A lone phenylalanine sits among the helices of one surface of the ribonuclease VapC, in a site it shares with leucines, isoleucines, histidines, a few charged residues and some proline-rich loops. That site was the target for a 94-residue minibinder, which a script altered one mutant at a time, always building on the best design so far, the current lead. None of these binders was made or tested, so every structure and binding effect here is a prediction.

The VapC target sequence: MTFLLDVNVLIALIDPGHVAHDDAHAWFAVVGQTAWATCPITENGVIRIVGNPKYPNSPGSPALVMEIVRKLRSLPGHSFWPDDVSLVGSGDIAPTKILTPGQVTDTYLLALAKARGGQLATFDRKLSAAAVTRGNSALHLITTSRS

The starting binder: DEIAPYRVTVIKDGKEYRGLIIINKKKKRVFGFFLDFEEMYFILMDLDDEDAYKISRFSNKEYGELFLKAVIEVRRRYLNGELKSDKVVLYYDY

A model of the two together, with the target as the first chain:
């Protein structure tokens, strides 16, 4: 089982000040590290968010976060997945079940994970799998100590 | 400038461990990471207080202690004006 790591999981892993940092590392050590993936959307998302100087625990720039991402990609068990699924070209997508603009990226990542025979790993309990055919089978919610 | 990245090599028992330790003077933060063969290790430390830090979970306590010592030492050398280049080598062998 290969886990595509959602942006929120990647951020939690690399930011020691993140509220879910300990939960992310506990899950990664036991479950995720054997086979996990990033894609251009998740990598770019981490670089944009954490590389913004206004992010509280930012290393200071996108360039420095790119160094972190490059090292993450070198770890055992990592695979890079190209963004080779299309929301508009897939028979697995029910467009009317994408209820808000904010669900677009989550729906895409879930569809990519399903197409790869893996699962999208996320902390987001509100992430809806409804727009992806049998999407719940490709969704992995990481349990937090507060859940 | 306000952000000073240091490429750090830690040498212990004939092995080399490489990392990046970034001092952000404006935010008063030291951010460090070492990515060994099997683990993610990140630390966020106050520039003004080496006891005020948050650190990643790791299974190898020896690596974790070594990384923490390295971040503390790079911070100390930075504050004392002892860092002359962006490459730092630290020895913990006898």
């Amino acid at each position: 089982m290969t886990f595509l790591l959602d942006v929120n999981v990647l951020i939690a892993l690399i930011d020691p000040g993140h509220v879910a940092h300990d939960d992310a590392h506990a899950w990664f050590a036991v479950v995720g590290q054997t086979a996990w993936a990033t894609c251009p959307i998740t990598e770019n998302g981490v670089i944009r968010i954490v590389g913004n100087p206004k992010y509280p625990n930012s290393p200071g720039s996108p360039a420095l976060v790119m160094e972190i991402v490059r090292k993450l990609r070198s770890l055992p068990g990592h695979s890079f997945w190209p963004d080779d699924v299309s929301l508009v070209g897939s028979g697995d997508i029910a467009p009317t079940k994408i209820l808000t603009p904010g669900q677009v990226t989550d729906t895409y990542l879930l569809a990519l994970a399903k197409a790869r025979g893996g699962q999208l790993a996320t902390f987001d309990r509100k992430l809806s799998a409804a727009a992806v055919t049998r999407g719940n089978s490709a969704l992995h919610l990481i349990t937090t100590s507060r859940s | 400038d306000e952000i000073a990245p240091y490429r750090v090599t830690v040498i212990k028992d004939g092995k080399e461990y490489r990392g990046l330790i970034i001092i952000n003077k404006k935010k008063k933060r030291v951010f460090g990471f070492f990515l060994d063969f099997e683990e993610m290790y990140f630390i966020l430390m106050d520039l003004d207080d080496e006891d005020a830090y948050k650190i990643s979970r790791f299974s190898n306590k020896e690596y974790g202690e070594l990384f923490l010592k390295a971040v503390i030492e790079v911070r100390r050398r930075y504050l004392n004006g002892e860092l002359k280049s962006d490459k730092v080598v630290l020895y913990y062998d006898y």

In the starting model, the binder laid its strands across the site. Its F31, F33, L35, M40 and F42 covered a largely hydrophobic patch that included VapC's L13, I14, F28, I68, L72 and L75. Around them, binder R7 formed a salt bridge with target E67, and the binder's loop residues K27 and S56 supplied hydrogen bonds.

Bearing the F33Q substitution, the binder was predicted to bind VapC more strongly, and this mutant became the current lead. On the third strand, the phenylalanine had rested against target I68 and K71. Glutamine kept both contacts and added a hydrogen bond to the backbone of I68. Nearby, binder F42 traded target I68 for L72, while binder K27 lost its bond to the backbone of target Y55. A slimmer side chain may have fitted this helix better than the ring, though size and hydrogen bonding changed together.

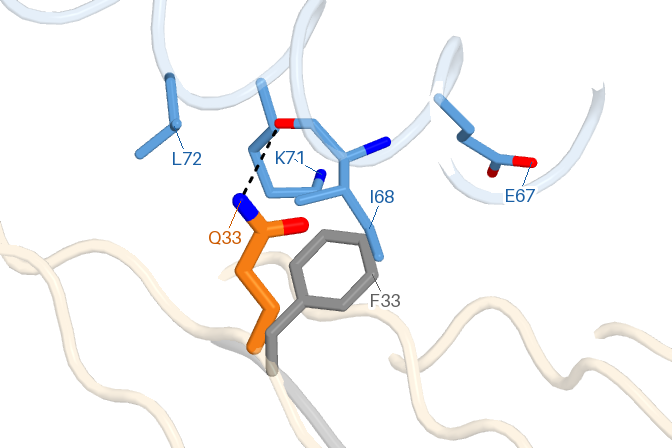
F33Q beside target I68 and K71, with the old side chain in gray, the new one in orange and target residues in blue. The close-ups each come from a single predicted structure, whose polar contacts are dashed; the discussion ignores those that don't recur across predictions.

With K27Y installed, the design was expected to be an inferior binder, and the lysine stayed. From its loop, K27 had donated a hydrogen bond to the backbone of target P53. Tyrosine only grazed VapC's P53 and K54. A flexible chain tipped with an amine can probably find a backbone carbonyl here more easily than a stiff ring can.

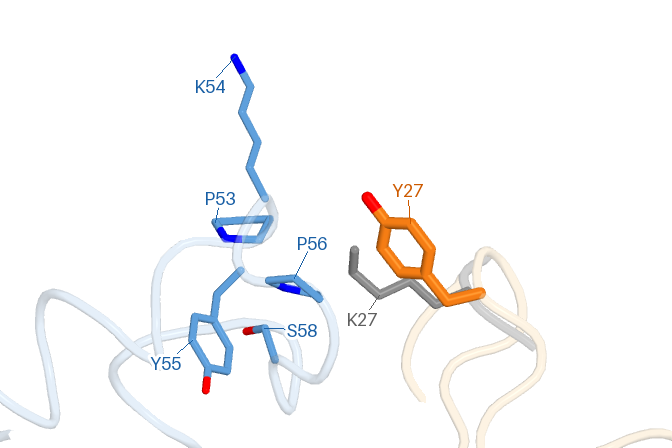
K27Y and the target loop around P53, K54 and Y55.

The K27W mutant had lower predicted affinity than the current lead and was also dropped. Tryptophan likewise gave up the bond to target P53 for a glancing touch, and a new salt bridge between binder R57 and target D22 did not make up the difference. Both aromatics thus pointed to the value of lysine's polar reach.

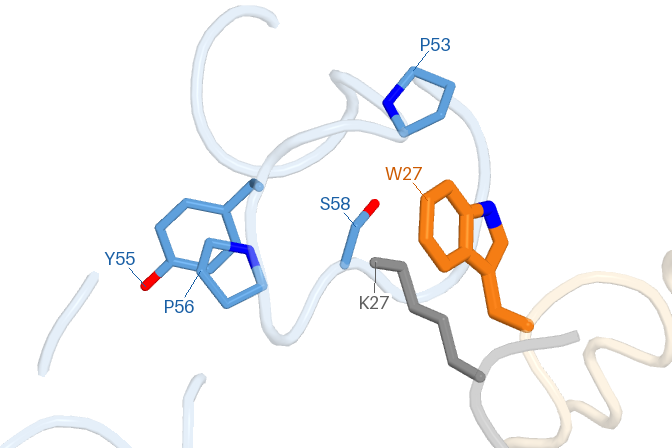
K27W near target P53, Y55 and P56.

The computed verdict on R18L with L20H was reduced binding, so neither was kept. On the second strand, R18 had brushed target K71, whereas leucine found no lasting partner. L20 had leaned on target E67, and the histidine met L64 instead. The binder shifted on the site, and its Q33 lost the hydrogen bond to target I68. Either substitution could have caused the move.

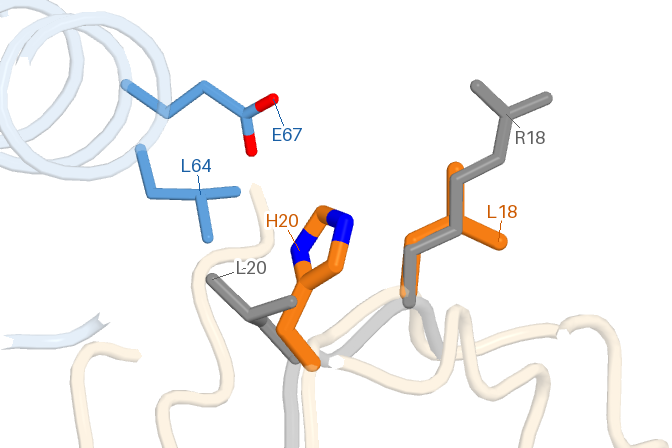
R18L and L20H with target L64 and E67, the old binder overlaid on the new pose.

Bearing I22Y and S56Q, the binder was predicted to bind far less strongly, and the pair was discarded. I22, on the second strand, had nestled against target P59 and L64. Tyrosine left L64, lay along S58 and P59, and hydrogen-bonded to the backbone of N57. In the binder's loop, glutamine touched target H21 and H25 just as serine had. The whole binder moved, breaking the bond from its K27 to target P53. The bulky tyrosine seemed the likelier cause, but it was not tried alone.

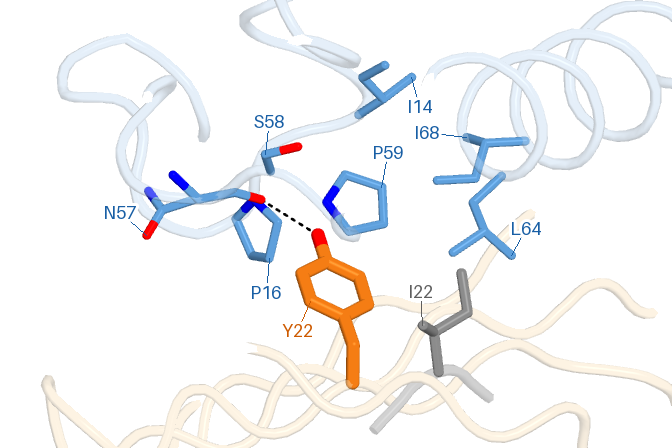
I22Y among target N57, S58, P59 and L64.

With L35W installed, the model gave a roughly equivalent binder, and the current lead stood. This third-strand leucine had covered target K71 and L75, while tryptophan covered L75 and P76. The larger ring apparently exchanged one patch of contact for another of similar worth.

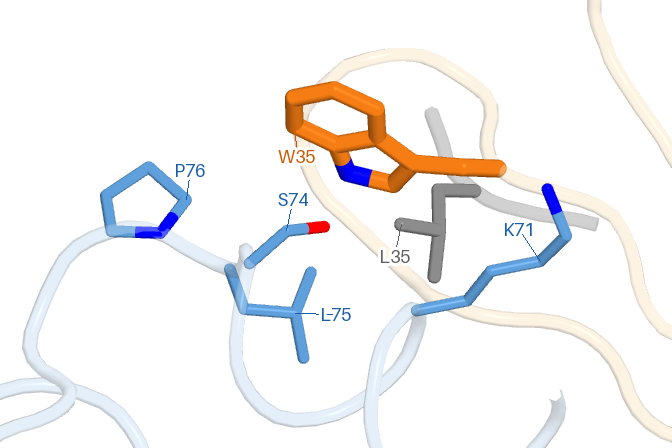
L35W with target K71, L75 and P76.

The mutant combining G19R and I22T had far lower predicted affinity than the current lead and was set aside. On the second strand, G19 had just skimmed target K71, and arginine made no stable contact with VapC. Threonine scarcely reached target P59 and L64, where isoleucine had packed, and binder Q33 lost its hydrogen bond. A smaller, more polar residue at 22 plausibly loosened the fit, although replacing a glycine with arginine could also have disturbed the binder's own sheet.

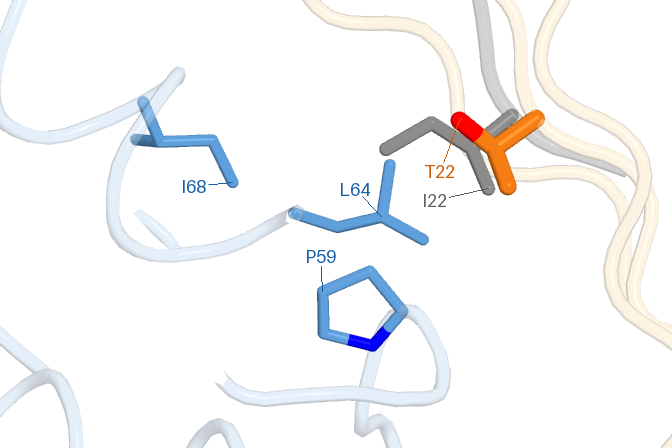
I22T facing target P59, L64 and I68.

The verdict on L20I with Q33R was a large drop in predicted binding, and both were rejected. Binder L20 had lain against target E67, and binder Q33 against I68 and K71. The mutant could not be placed on VapC with any confidence, leaving no new contacts to interpret. A long, positive arginine beside target K71 might be unwelcome, but that remained a guess.

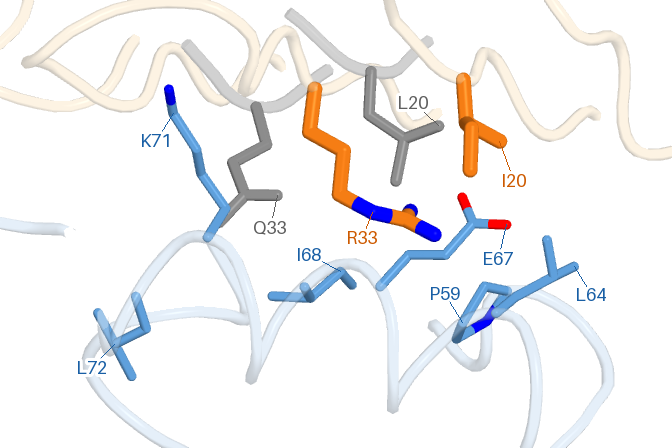
L20I and Q33R with target E67, I68 and K71.

Bearing L35R and I43V, the binder was predicted to bind with about the same strength, so the current lead was retained. Arginine stayed against target L75, left K71, and hydrogen-bonded to the backbone and side chain of S74. On the fourth strand, position 43 hardly met target P16 as either isoleucine or valine. The new hydrogen bonds may only have repaid the lost packing and the cost of taking polar groups out of water.

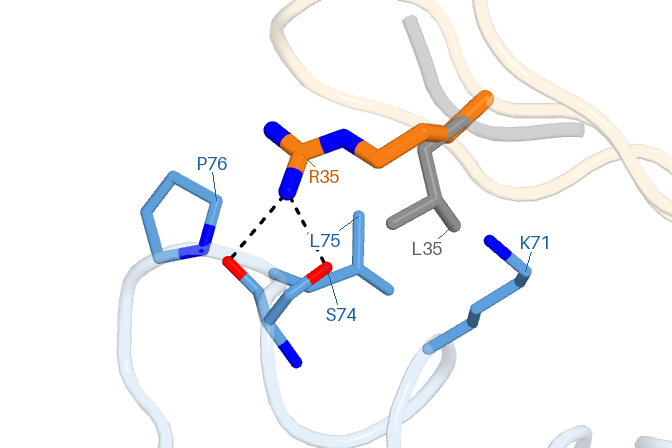
L35R alongside target K71, S74 and L75.

With S56T and F58R installed, the design was expected to be a superior binder, and it became the current lead. Both positions lay in one binder loop. Serine had been resting against target H21 and H25; threonine hydrogen-bonded to H21 while still touching H25. F58 had had no consistent partner on VapC, but arginine hydrogen-bonded to H25. Histidine rings can donate or accept such bonds, which may explain why this polar pair suited them, though neither substitution could be credited separately.

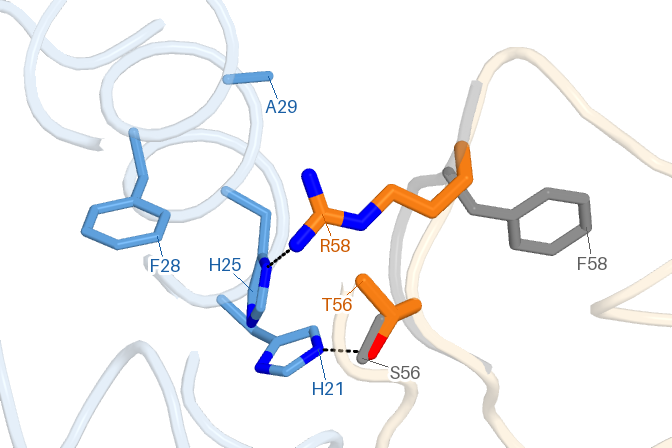
S56T and F58R next to target H21 and H25.

The mutant carrying E39L and M40P had higher predicted affinity and took over as the current lead. On the fourth strand, E39 had made only faint contact with target L75, whereas leucine settled against VapC's F28, A29 and Q33. Methionine had by then been touching target K71, L72 and L75; proline kept the leucines and swapped K71 for F28. Binder R58 also gained a bond to the backbone of target H25. Together, the substitutions seemed to give the site's phenylalanine a better nonpolar cover.

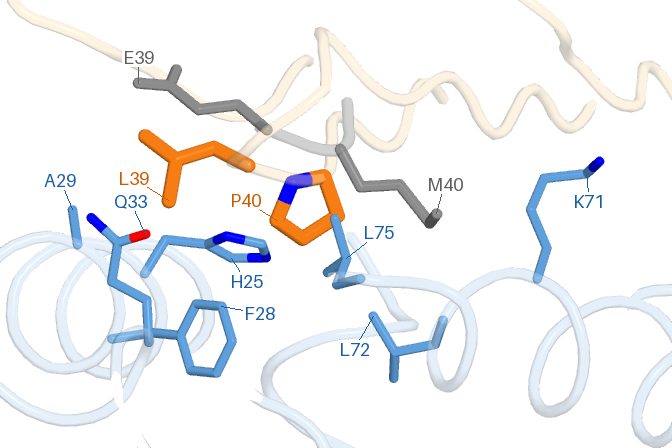
E39L and M40P with target F28, A29, Q33, L72 and L75.

The modelled verdict on E38N with I43L was essentially unchanged binding, and neither was carried forward. Loop residue E38 had hovered at the edge of target Q33 and L75, and asparagine added only light touches on F28 and P76. Position 43 stayed marginal to target P16. A new hydrogen bond from binder R29 to the backbone of target P56 brought no evident benefit.

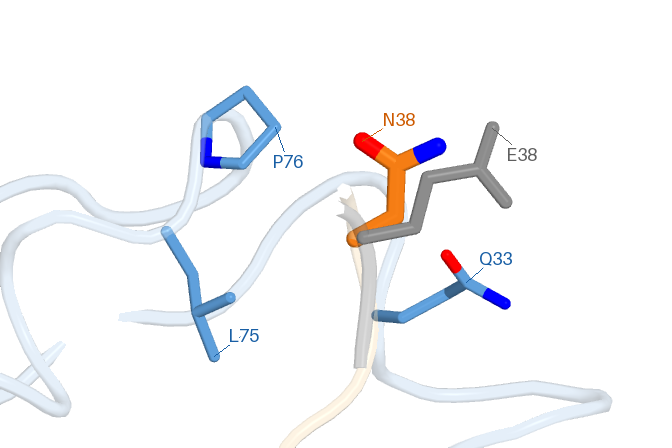
E38N near target Q33, L75 and P76.

Bearing P5Y and R29H, the binder was computed to hold VapC about as strongly as before, leaving the current lead in place. On the first strand, tyrosine kept proline's contact with target L64 and added E67. On the third, histidine only skirted target P56 and N57, much as arginine had skirted N57. Binder I3 and L20 gained packing, but R7 lost its salt bridge to target E67, so gains and losses may have cancelled.

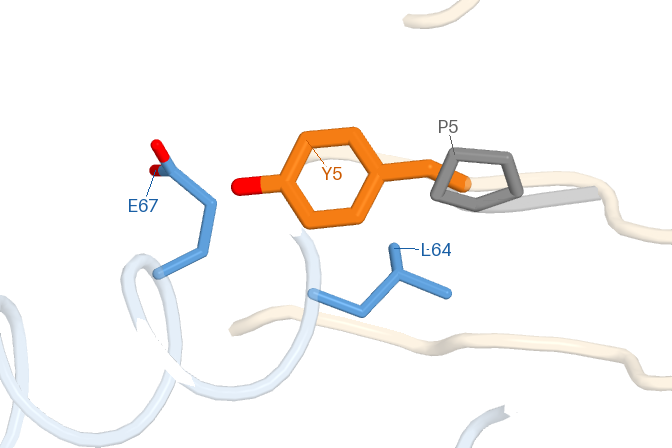
P5Y beside target L64 and E67.

With E38R installed, the prediction was for a comparable binder, and glutamate stayed. Either side chain made only slight contact with target Q33 and L75. That even a charge reversal mattered so little suggested this loop position lay outside the working interface.

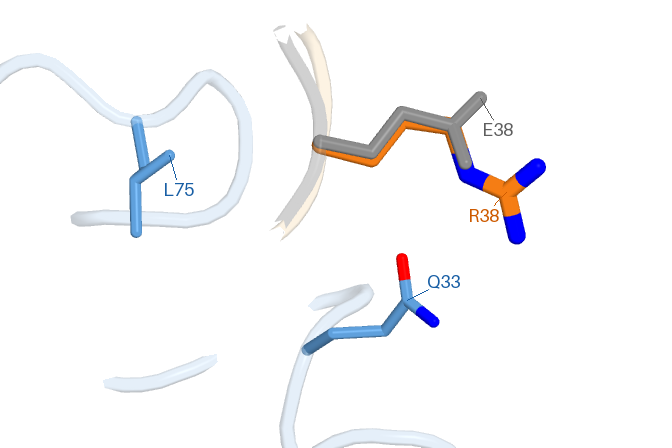
E38R with target Q33 and L75.

The Q33L mutant had a predicted affinity similar to the current lead's and was not adopted. Leucine preserved the packing against target I68 and K71 but could not make glutamine's hydrogen bond. Binder L20, F31 and F42 picked up contacts, while R57 lost a salt bridge with target D22. The hydrogen bond therefore looked dispensable, and the earlier gain from F33Q may have owed more to removing the ring.

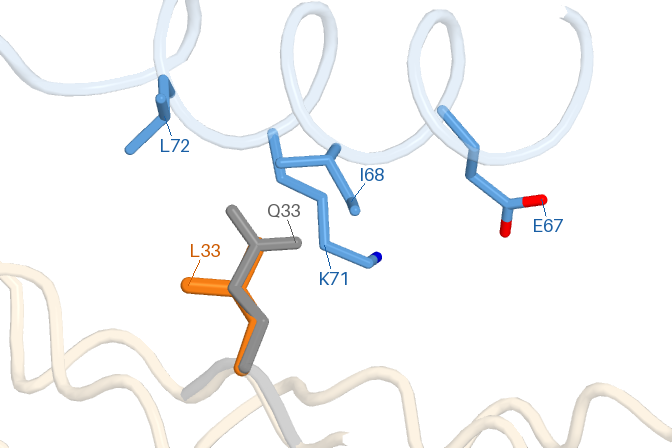
Q33L against target I68 and K71.

The best design overall carried F33Q, E39L, M40P, S56T and F58R. It was predicted to bind far better than the starting binder, with a confidently modelled interface.

Its sequence: DEIAPYRVTVIKDGKEYRGLIIINKKKKRVFGQFLDFELPYFILMDLDDEDAYKITRRSNKEYGELFLKAVIEVRRRYLNGELKSDKVVLYYDY

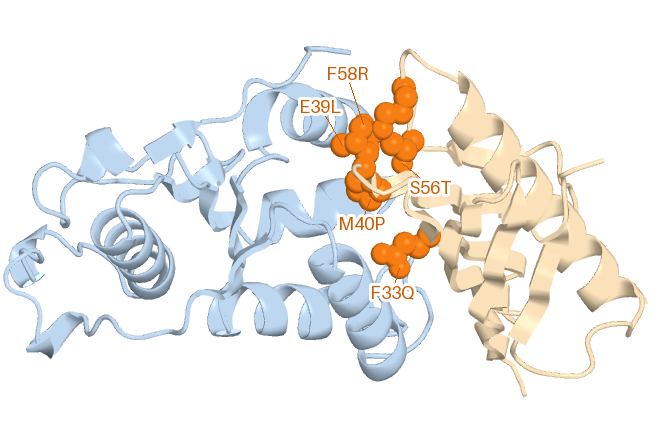
The whole final complex, with VapC in pale blue, the binder in pale orange and the side chains that differ from the start as orange spheres.

Against this face of VapC, the predictions favored a mostly nonpolar sheet with polar edges. In the middle, binder I22, F31 and F42 covered target L64, I68, I14 and L13, and position 33 did best with a medium-sized glutamine or leucine. Binder L39 and P40, as a pair, suited the patch around target F28. At the edges, the models favored a flexible donor, binder K27, for the backbone of target P53, and the hydrogen-bonding pair T56 and R58 for target H21 and H25. Binder positions 35, 38 and 43 tolerated the substitutions tried without gaining from them.

The predictions argued against aromatic rings at binder positions 27 and 33. They also urged caution with arginine at 33 and with changes to the second strand from 18 to 22, although those were only tried in pairs. An extra hydrogen bond was no guarantee of better predicted binding, especially when existing packing was lost along the way.